# Side-chain changes in a nanobody modelled against a Methylophilus DUF1993 protein

A tryptophan on a helix marked the site on the target, a DUF1993 domain-containing protein from Methylophilus. Beside it lay a strand rich in hydrophobic side chains, and loops bearing a tyrosine and charged residues. All structures and shifts in binding described here were computed, not measured.

Target sequence: MHLYDVSIAPLIRNLENLRHILQQGEEYAEQKKVAPEVLLNSRLFVDMYPLIKQVQLVSDMSKGAGARLASLEIPQYADDETSFEMLYARIDKTVEFLMQIQPAQLEGAASKEVVLTIRKVDLTFSGLDYLEKWAMPNVYFHTTTAYNILRHLGVPLGKTDYLGQKR

Starting nanobody (VHH): QVQLVESGGGLVQAGGSLRLSCAASGSALSGFAIGWYRQAPGKQRDFLAVIVSETIINYADSVKGRFTISRDNAKNTAYLQMNSLKVEDTAVYYCAALDLDQPDKDYWGQGTQVTVSS

The two are predicted to dock like this:
């Protein structure tokens, strides 16, 4: 098992599945004659992040995971999306960055030190612990939350949309 | 919404120990990452320790080996065990509840004074 196959590859697949989920949401909004902004600004509860922010977080955590494991500078994206089209572009840009990472760039990554600074808190991991305990759980958490916001609003999503379907 | 109250501060001789408590009400601490910080007069607030889960715990280098963060979810309380205290550890100590998946909402206690005398 190569580290690439349990990190970069599933990150790309998850982003593509999220893109598909969002397309279903946009189609639903059009079909029901609902302003897309209503879906984009919806949240499961008043103190939870809205759909736009959930997608931005999936993008940030995915590119951050890829960059940290590959010892690359993390690309910086502005959090300025206001439409489904802009979210697709953010996802596509994130996928493009991850697709540039080669398996050889992950040599030694499982055992190297990864440090995250979040809200002035330093979290220190091995690369494998970072991937297993932090990066992938968080990516899936926010992807699932995005799915559930849309599902809660009535978008006809099922588990296979989340896991991925052949198109 | 969570309210935090620190306790256990006070005057202690250098080399001594104190255990700070951070009691929470209003919501369960188990849903938050818990951090301890301190601020000496005229200085910026310093990070000391964080517990995200039983397997994700980190310390600032200045306190590693001397301080231990923990929590007891049944008592809705977090702790900072401070051993081998130095005069430089004199500060107001704060606990914080950090919600890692919600809009920037950090909850802070009022602080408790720790004074280490030589």
């Amino acid at each position: 098992m190569h580290l690439y196959d349990v990190s970069i590859a599933p990150l790309i697949r998850n982003l593509e599945n999220l893109r598909h989920i969002l397309q279903q949401g946009e189609e639903y909004a059009e079909q029901k004659k609902v302003a897309p902004e209503v879906l984009l600004n919806s949240r499961l509860f008043v103190d939870m992040y809205p759909l736009i922010k959930q997608v931005q977080l999936v993008s940030d955590m995915s590119k951050g995971a890829g960059a940290r494991l590959a010892s690359l500078e993390i690309p910086q994206y502005a959090d300025d999306e206001t439409s489904f089209e802009m979210l697709y572009a953010r996802i596509d840009k994130t996928v493009e960055f991850l697709m540039q990472i080669q398996p050889a760039q992950l040599e030694g990554a499982a055992s190297k030190e990864v440090v995250l600074t979040i809200r002035k808190v330093d979290l220190t991991f091995s690369g494998l612990d970072y991937l297993e305990k932090w990066a992938m759980p968080n990516v899936y958490f926010h992807t699932t939350t995005a799915y559930n916001i849309l599902r809660h609003l009535g978008v006809p999503l099922g588990k296979t949309d989340y896991l991925g379907q052949k198109r | 919404q969570v309210q935090l109250v620190e306790s256990g501060g006070g005057l202690v001789q250098a080399g001594g120990s104190l255990r700070l408590s951070c009691a929470a009400s209003g919501s369960a601490l188990s849903g938050f990452a818990i951090g301890w910080y301190r601020q000496a007069p005229g200085k910026q607030r310093d990070f000391l320790a964080v517990i995200v889960s039983e397997t994700i715990i980190n310390y600032a280098d200045s306190v590693k080996g001397r301080f231990t963060i923990s929590r007891d979810n049944a008592k809705n309380t977090a702790y900072l065990q401070m051993n081998s205290l130095k005069v430089e550890d004199t500060a107001v100590y704060y606990c914080a509840a950090l919600d890692l998946d919600q809009p920037d909402k950090d909850y802070w206690g009022q602080g408790t004074q720790v004074t280490v005398s030589s």

Numbering ran sequentially along each chain, without an antibody scheme. Initially, the binder's CDR2 loop lay against the target's strand (Val121 to Phe125) and Lys133, while CDR3 reached target Asp47, Tyr49, Arg119, Trp134 and Phe141. Each variant was made from, and compared with, the best binder so far, called the incumbent.

## 1. Asp104→Gln

In the Asp104→Gln variant, predicted binding was stronger than in the starting design. This CDR3 residue grazed target Tyr49 and Arg119 before, and only Tyr49 afterwards, suggesting an indirect benefit. Binder Lys105 gained a salt bridge to target Asp47, binder Asn58 moved its hydrogen bond from the backbone of target Asp122 to that of Thr124, and binder Gln102 lost its bond to target Arg119. The change was kept.

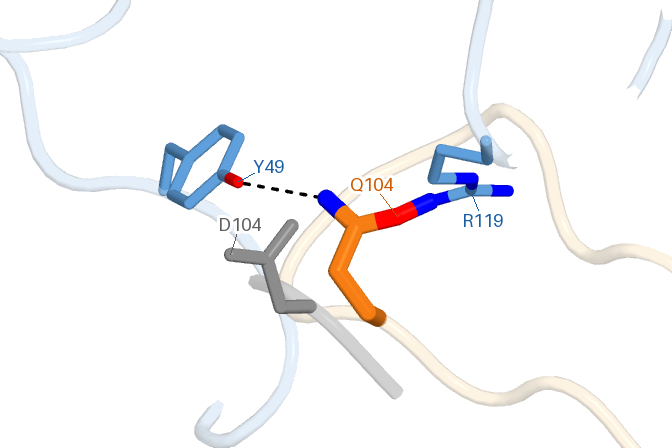
Asp104→Gln beside target Tyr49 and Arg119, with the old side chain gray, the new one orange and target residues blue. The close-ups each come from a single predicted structure, whose polar contacts are dashed; the text follows the consensus of the predictions, so the two can differ.

## 2. Asp101→Lys + Lys105→Arg

Applied to this binder, Asp101→Lys + Lys105→Arg was predicted to be detrimental. Binder residue 101 exchanged faint contacts with target Phe141 and His142 for packing against Met61 and a backbone hydrogen bond to Tyr49. Binder Arg105, however, lost the salt bridge to target Asp47, which may have outweighed those gains. Neither change was kept.

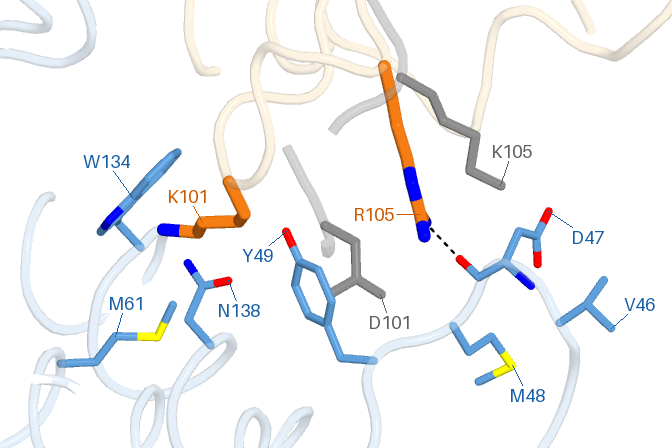
Asp101→Lys + Lys105→Arg near target Asp47, Tyr49 and Met61, with the old binder laid onto the new pose.

## 3. Leu98→Ile + Asp99→Ser

Leu98→Ile + Asp99→Ser amounted to a predicted improvement. Both CDR3 positions retained their contacts, 98 against target Val121 and 99 through a backbone hydrogen bond to target Arg119. Binder Asn58 returned to the backbone of target Asp122, and binder Lys105 lost its salt bridge, so that bridge appeared dispensable. The contacts did not explain the gain. Both changes were carried forward.

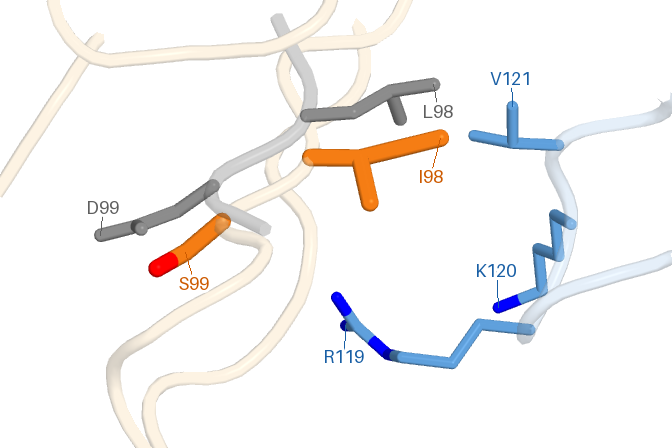
Leu98→Ile + Asp99→Ser beside target Arg119, Lys120 and Val121.

## 4. Ser99→Glu + Gln104→Asn + Asp106→Gln

The Ser99→Glu + Gln104→Asn + Asp106→Gln variant was expected to be far less able to bind. Target Arg119 lost both its hydrogen bond with binder residue 99 and its salt bridge with 106, while binder residue 104 stayed marginal. Binder framework residues Tyr37 and Phe47 also let go of target Lys120 and Asp122. Releasing the arginine plausibly loosened the interface, though no change was isolated. The incumbent stood.

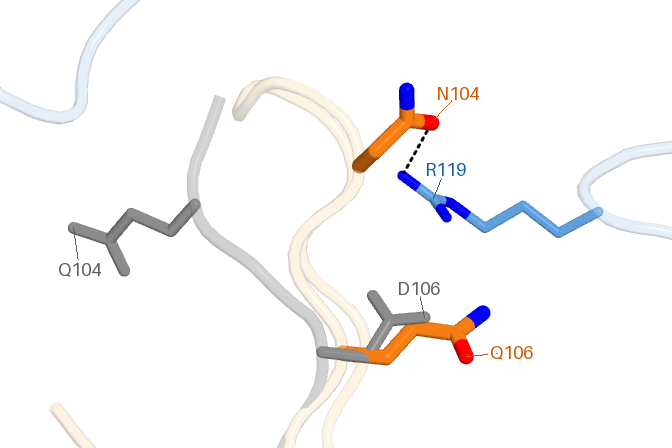
Gln104→Asn + Asp106→Gln near target Arg119, with the old binder laid onto the new pose.

## 5. Ser99→Arg

With Ser99→Arg, the target was predicted to be held about equally tightly. The hydrogen bond to target Arg119 persisted, presumably because it used the binder's backbone. New backbone bonds from binder Gln102 and Gln104 brought no evident advantage, and Ser99 stayed.

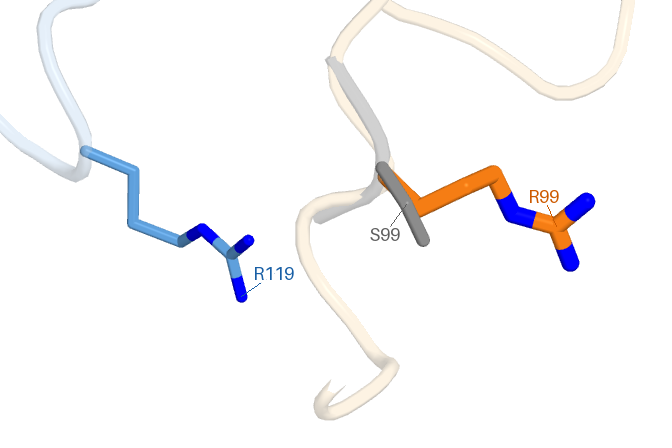
Ser99→Arg beside target Arg119.

## 6. Ile98→Phe

Ile98→Phe undermined the modelled interaction. The ring retained contact with target Val121 and added Arg119, but binder Phe47 lost contact with target Asp122. An aromatic group was perhaps too bulky for a space that accepted leucine and isoleucine. Ile98 was retained.

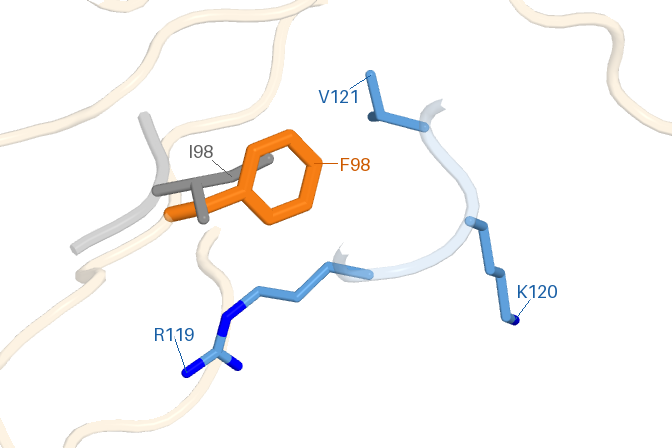
Ile98→Phe beside target Arg119, Lys120 and Val121.

## 7. Pro103→Met

In the Pro103→Met variant, computed binding was about as strong as in the incumbent. Like proline, methionine rested against target Asp47, Met48 and Tyr49, and it added a backbone-to-backbone hydrogen bond with Asp47. Losing proline's rigidity may have offset that bond. The change was not kept.

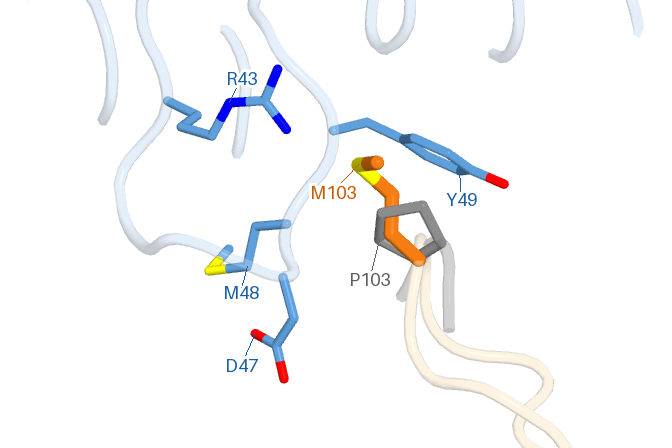
Pro103→Met beside target Asp47, Met48 and Tyr49.

## 8. Val52→Phe + Leu100→Lys

Val52→Phe + Leu100→Lys was predicted to be highly detrimental. Binder Val52 had brushed target Leu123, and binder Leu100 had rested on target Trp134. The variant could not be placed reliably, leaving its contacts unknown. Added bulk, or a charge beside this hydrophobic surface, could have been responsible. Both changes were dropped.

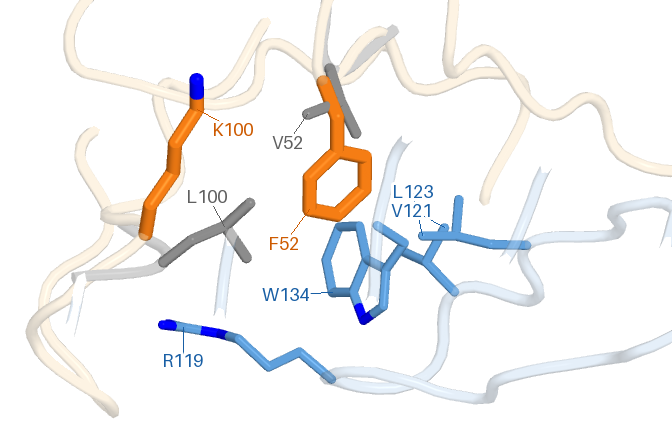
Val52→Phe + Leu100→Lys with target Val121, Leu123 and Trp134.

## 9. Val52→Ile

Val52→Ile came out as a roughly neutral change in the prediction. Where valine had only skimmed target Leu123, isoleucine lay against both Leu123 and Trp134. The extra methyl group apparently fitted but added little, and Val52 remained.

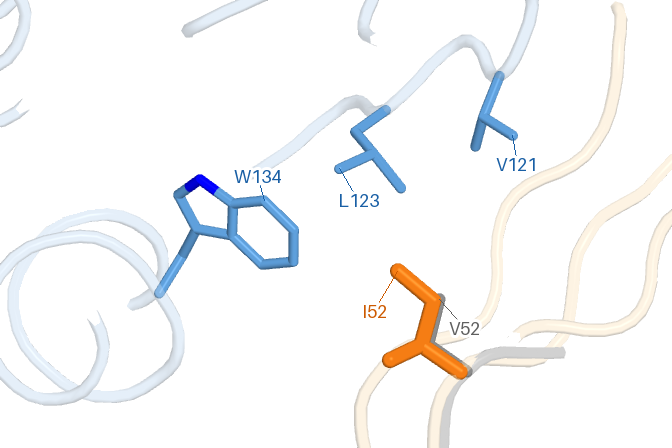
Val52→Ile beside target Val121, Leu123 and Trp134.

## 10. Val50→Thr + Asn58→Ile + Asp101→Tyr

Val50→Thr + Asn58→Ile + Asp101→Tyr was expected to leave the nanobody less able to bind. Binder residue 101 left target Phe141 for Leu57, Met61, Ile118, Trp134 and Asn138. However, binder Thr50 brought a polar group to target Val121, and binder Ile58, still touching target Leu123, lost the hydrogen bond to the Asp122 backbone. Either cost might have outweighed the tyrosine's broader packing. The incumbent stood.

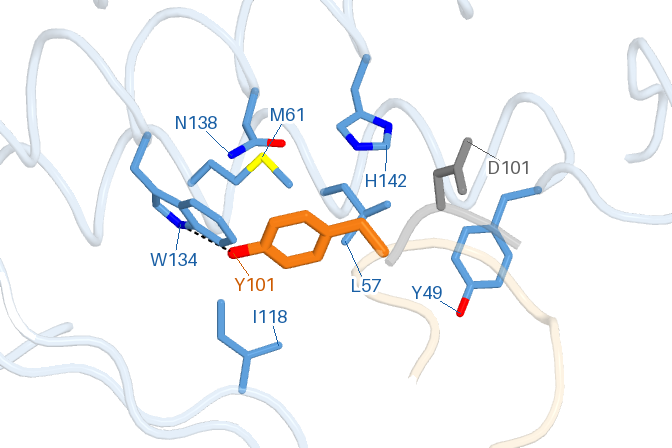
Asp101→Tyr among target Leu57, Met61, Ile118, Trp134 and Asn138.

## 11. Gly31→Arg + Asn58→Ser + Gln102→Pro

With Gly31→Arg + Asn58→Ser + Gln102→Pro, the target was predicted to be held more tightly. Binder Ser58 stayed against target Leu123 and bonded to the backbone of Thr124 instead of Asp122. Binder residue 102 gave up its hydrogen bond and packing with target Asp47, taking over target Tyr49 from binder Pro103. Residue 31, in CDR1, made no lasting contact in either form. A compact hydrogen-bonding side chain or a stiffer CDR3 may have helped. All three changes were carried forward.

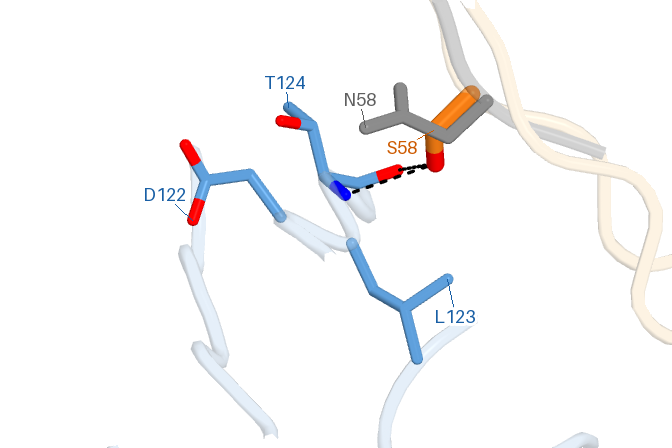
Asn58→Ser beside target Asp122, Leu123 and Thr124.

## 12. Val50→Thr + Leu100→Glu

Owing to Val50→Thr + Leu100→Glu, the modelled interaction was weakened. Binder Thr50 still met target Val121, but binder Glu100 left target Trp134 and only brushed Tyr49, Ile118 and Arg119. Binder Thr55 also lost its packing against target Lys133. A carboxylate probably suited the indole poorly, although threonine may have contributed. Neither change was kept.

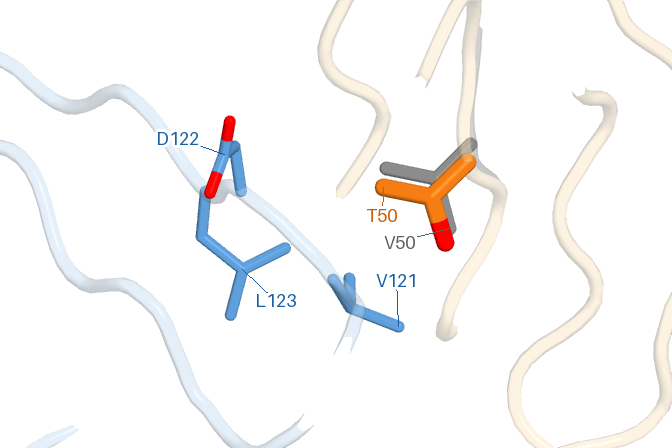
Val50→Thr beside target Val121, Asp122 and Leu123.

## 13. Ser58→Met

In the Ser58→Met variant, predicted binding was far weaker than in the incumbent. Methionine spread over target Leu123, Thr124 and Phe125 but lacked serine's hydrogen bond, and binder Phe47 and Ile98 lost contact with target Asp122 and Val121. This single change suggested that bonding to the strand's backbone, small size, or both mattered more than added hydrophobic surface. Ser58 stayed.

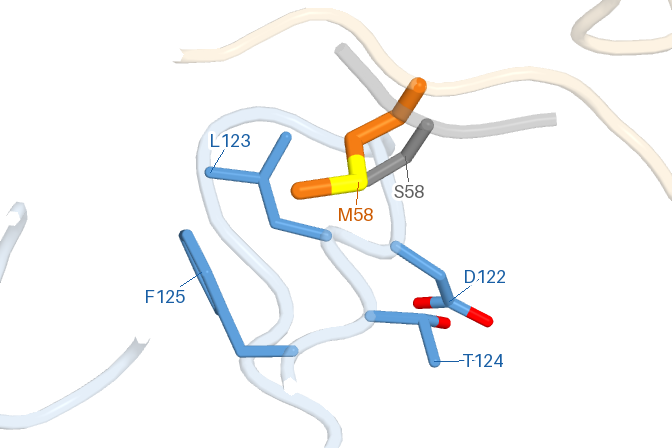
Ser58→Met beside target Leu123, Thr124 and Phe125.

## 14. Val50→Arg + Ile56→Glu + Ser58→Glu

Val50→Arg + Ile56→Glu + Ser58→Glu was predicted to be severely detrimental. No trustworthy arrangement of the complex emerged. These CDR2 positions had covered target Val121, Phe125, Lys133 and Leu123, a largely nonpolar surface that probably could not compensate charged groups for shedding water. The variant was discarded.

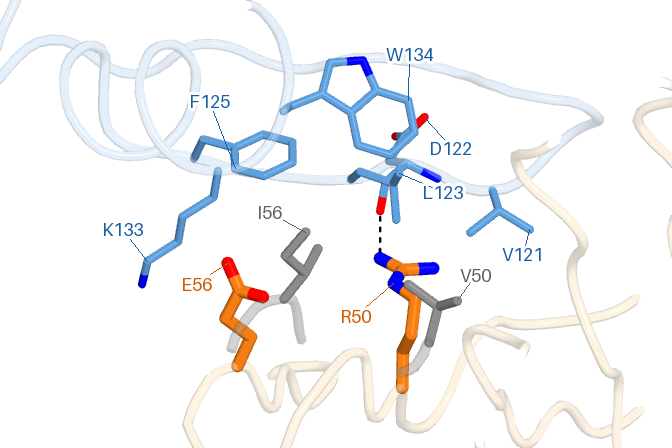
Val50→Arg + Ile56→Glu with target Val121, Leu123, Phe125 and Lys133.

## 15. Thr55→Arg + Ser58→Ala + Pro102→Ile

Thr55→Arg + Ser58→Ala + Pro102→Ile amounted to a large predicted setback. Binder Arg55 only grazed target Lys133, losing threonine's packing and backbone hydrogen bond. Binder Ala58 retained target Leu123 but not the bond to Thr124, and binder residue 102 moved from target Tyr49 to Asp47. The lost hydrogen bonds offered a plausible explanation, and the incumbent stood.

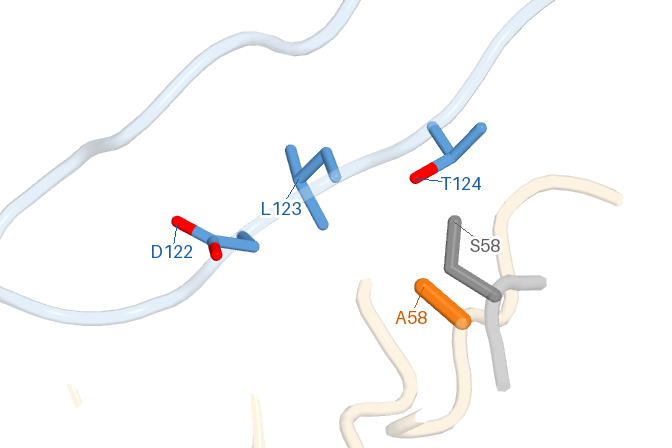
Ser58→Ala beside target Asp122, Leu123 and Thr124.

## The resulting design and the target's preferences

Variant 11 was best overall, carrying Gly31→Arg + Asn58→Ser + Leu98→Ile + Asp99→Ser + Gln102→Pro + Asp104→Gln. It was predicted to bind far better than the starting design, with moderate confidence in the interface.

Final sequence: QVQLVESGGGLVQAGGSLRLSCAASGSALSRFAIGWYRQAPGKQRDFLAVIVSETIISYADSVKGRFTISRDNAKNTAYLQMNSLKVEDTAVYYCAAISLDPPQKDYWGQGTQVTVSS

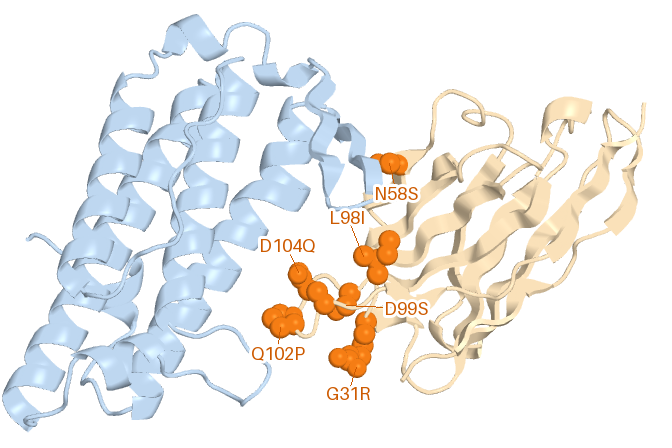
The whole final complex, with the target pale blue, the binder pale orange and side chains differing from the start as orange spheres.

The predictions favored aliphatic binder side chains over the hydrophobic patch: Val50 and Ile98 on target Val121, Ile56 on target Phe125, and Leu100 on target Trp134. At binder position 58, they favored a small polar residue able to bond to the strand's backbone.

Around that patch, the favored design held target Arg119 with binder Asp106 and the backbone of residue 99, target Lys133 with binder Thr55, and the backbone of target Lys120 with binder Tyr37. Binder Pro102 and Pro103 covered target Tyr49 and Asp47, and glutamine was preferred to aspartate at 104. Binder positions 52, 99 and 103 tolerated isoleucine, arginine and methionine, respectively.

The predictions argued against phenylalanine at binder position 98 and methionine at 58. Less directly, from combined changes, they argued against charges on the hydrophobic patch and against releasing target Arg119. Additional contacts alone were a poor guide to predicted binding.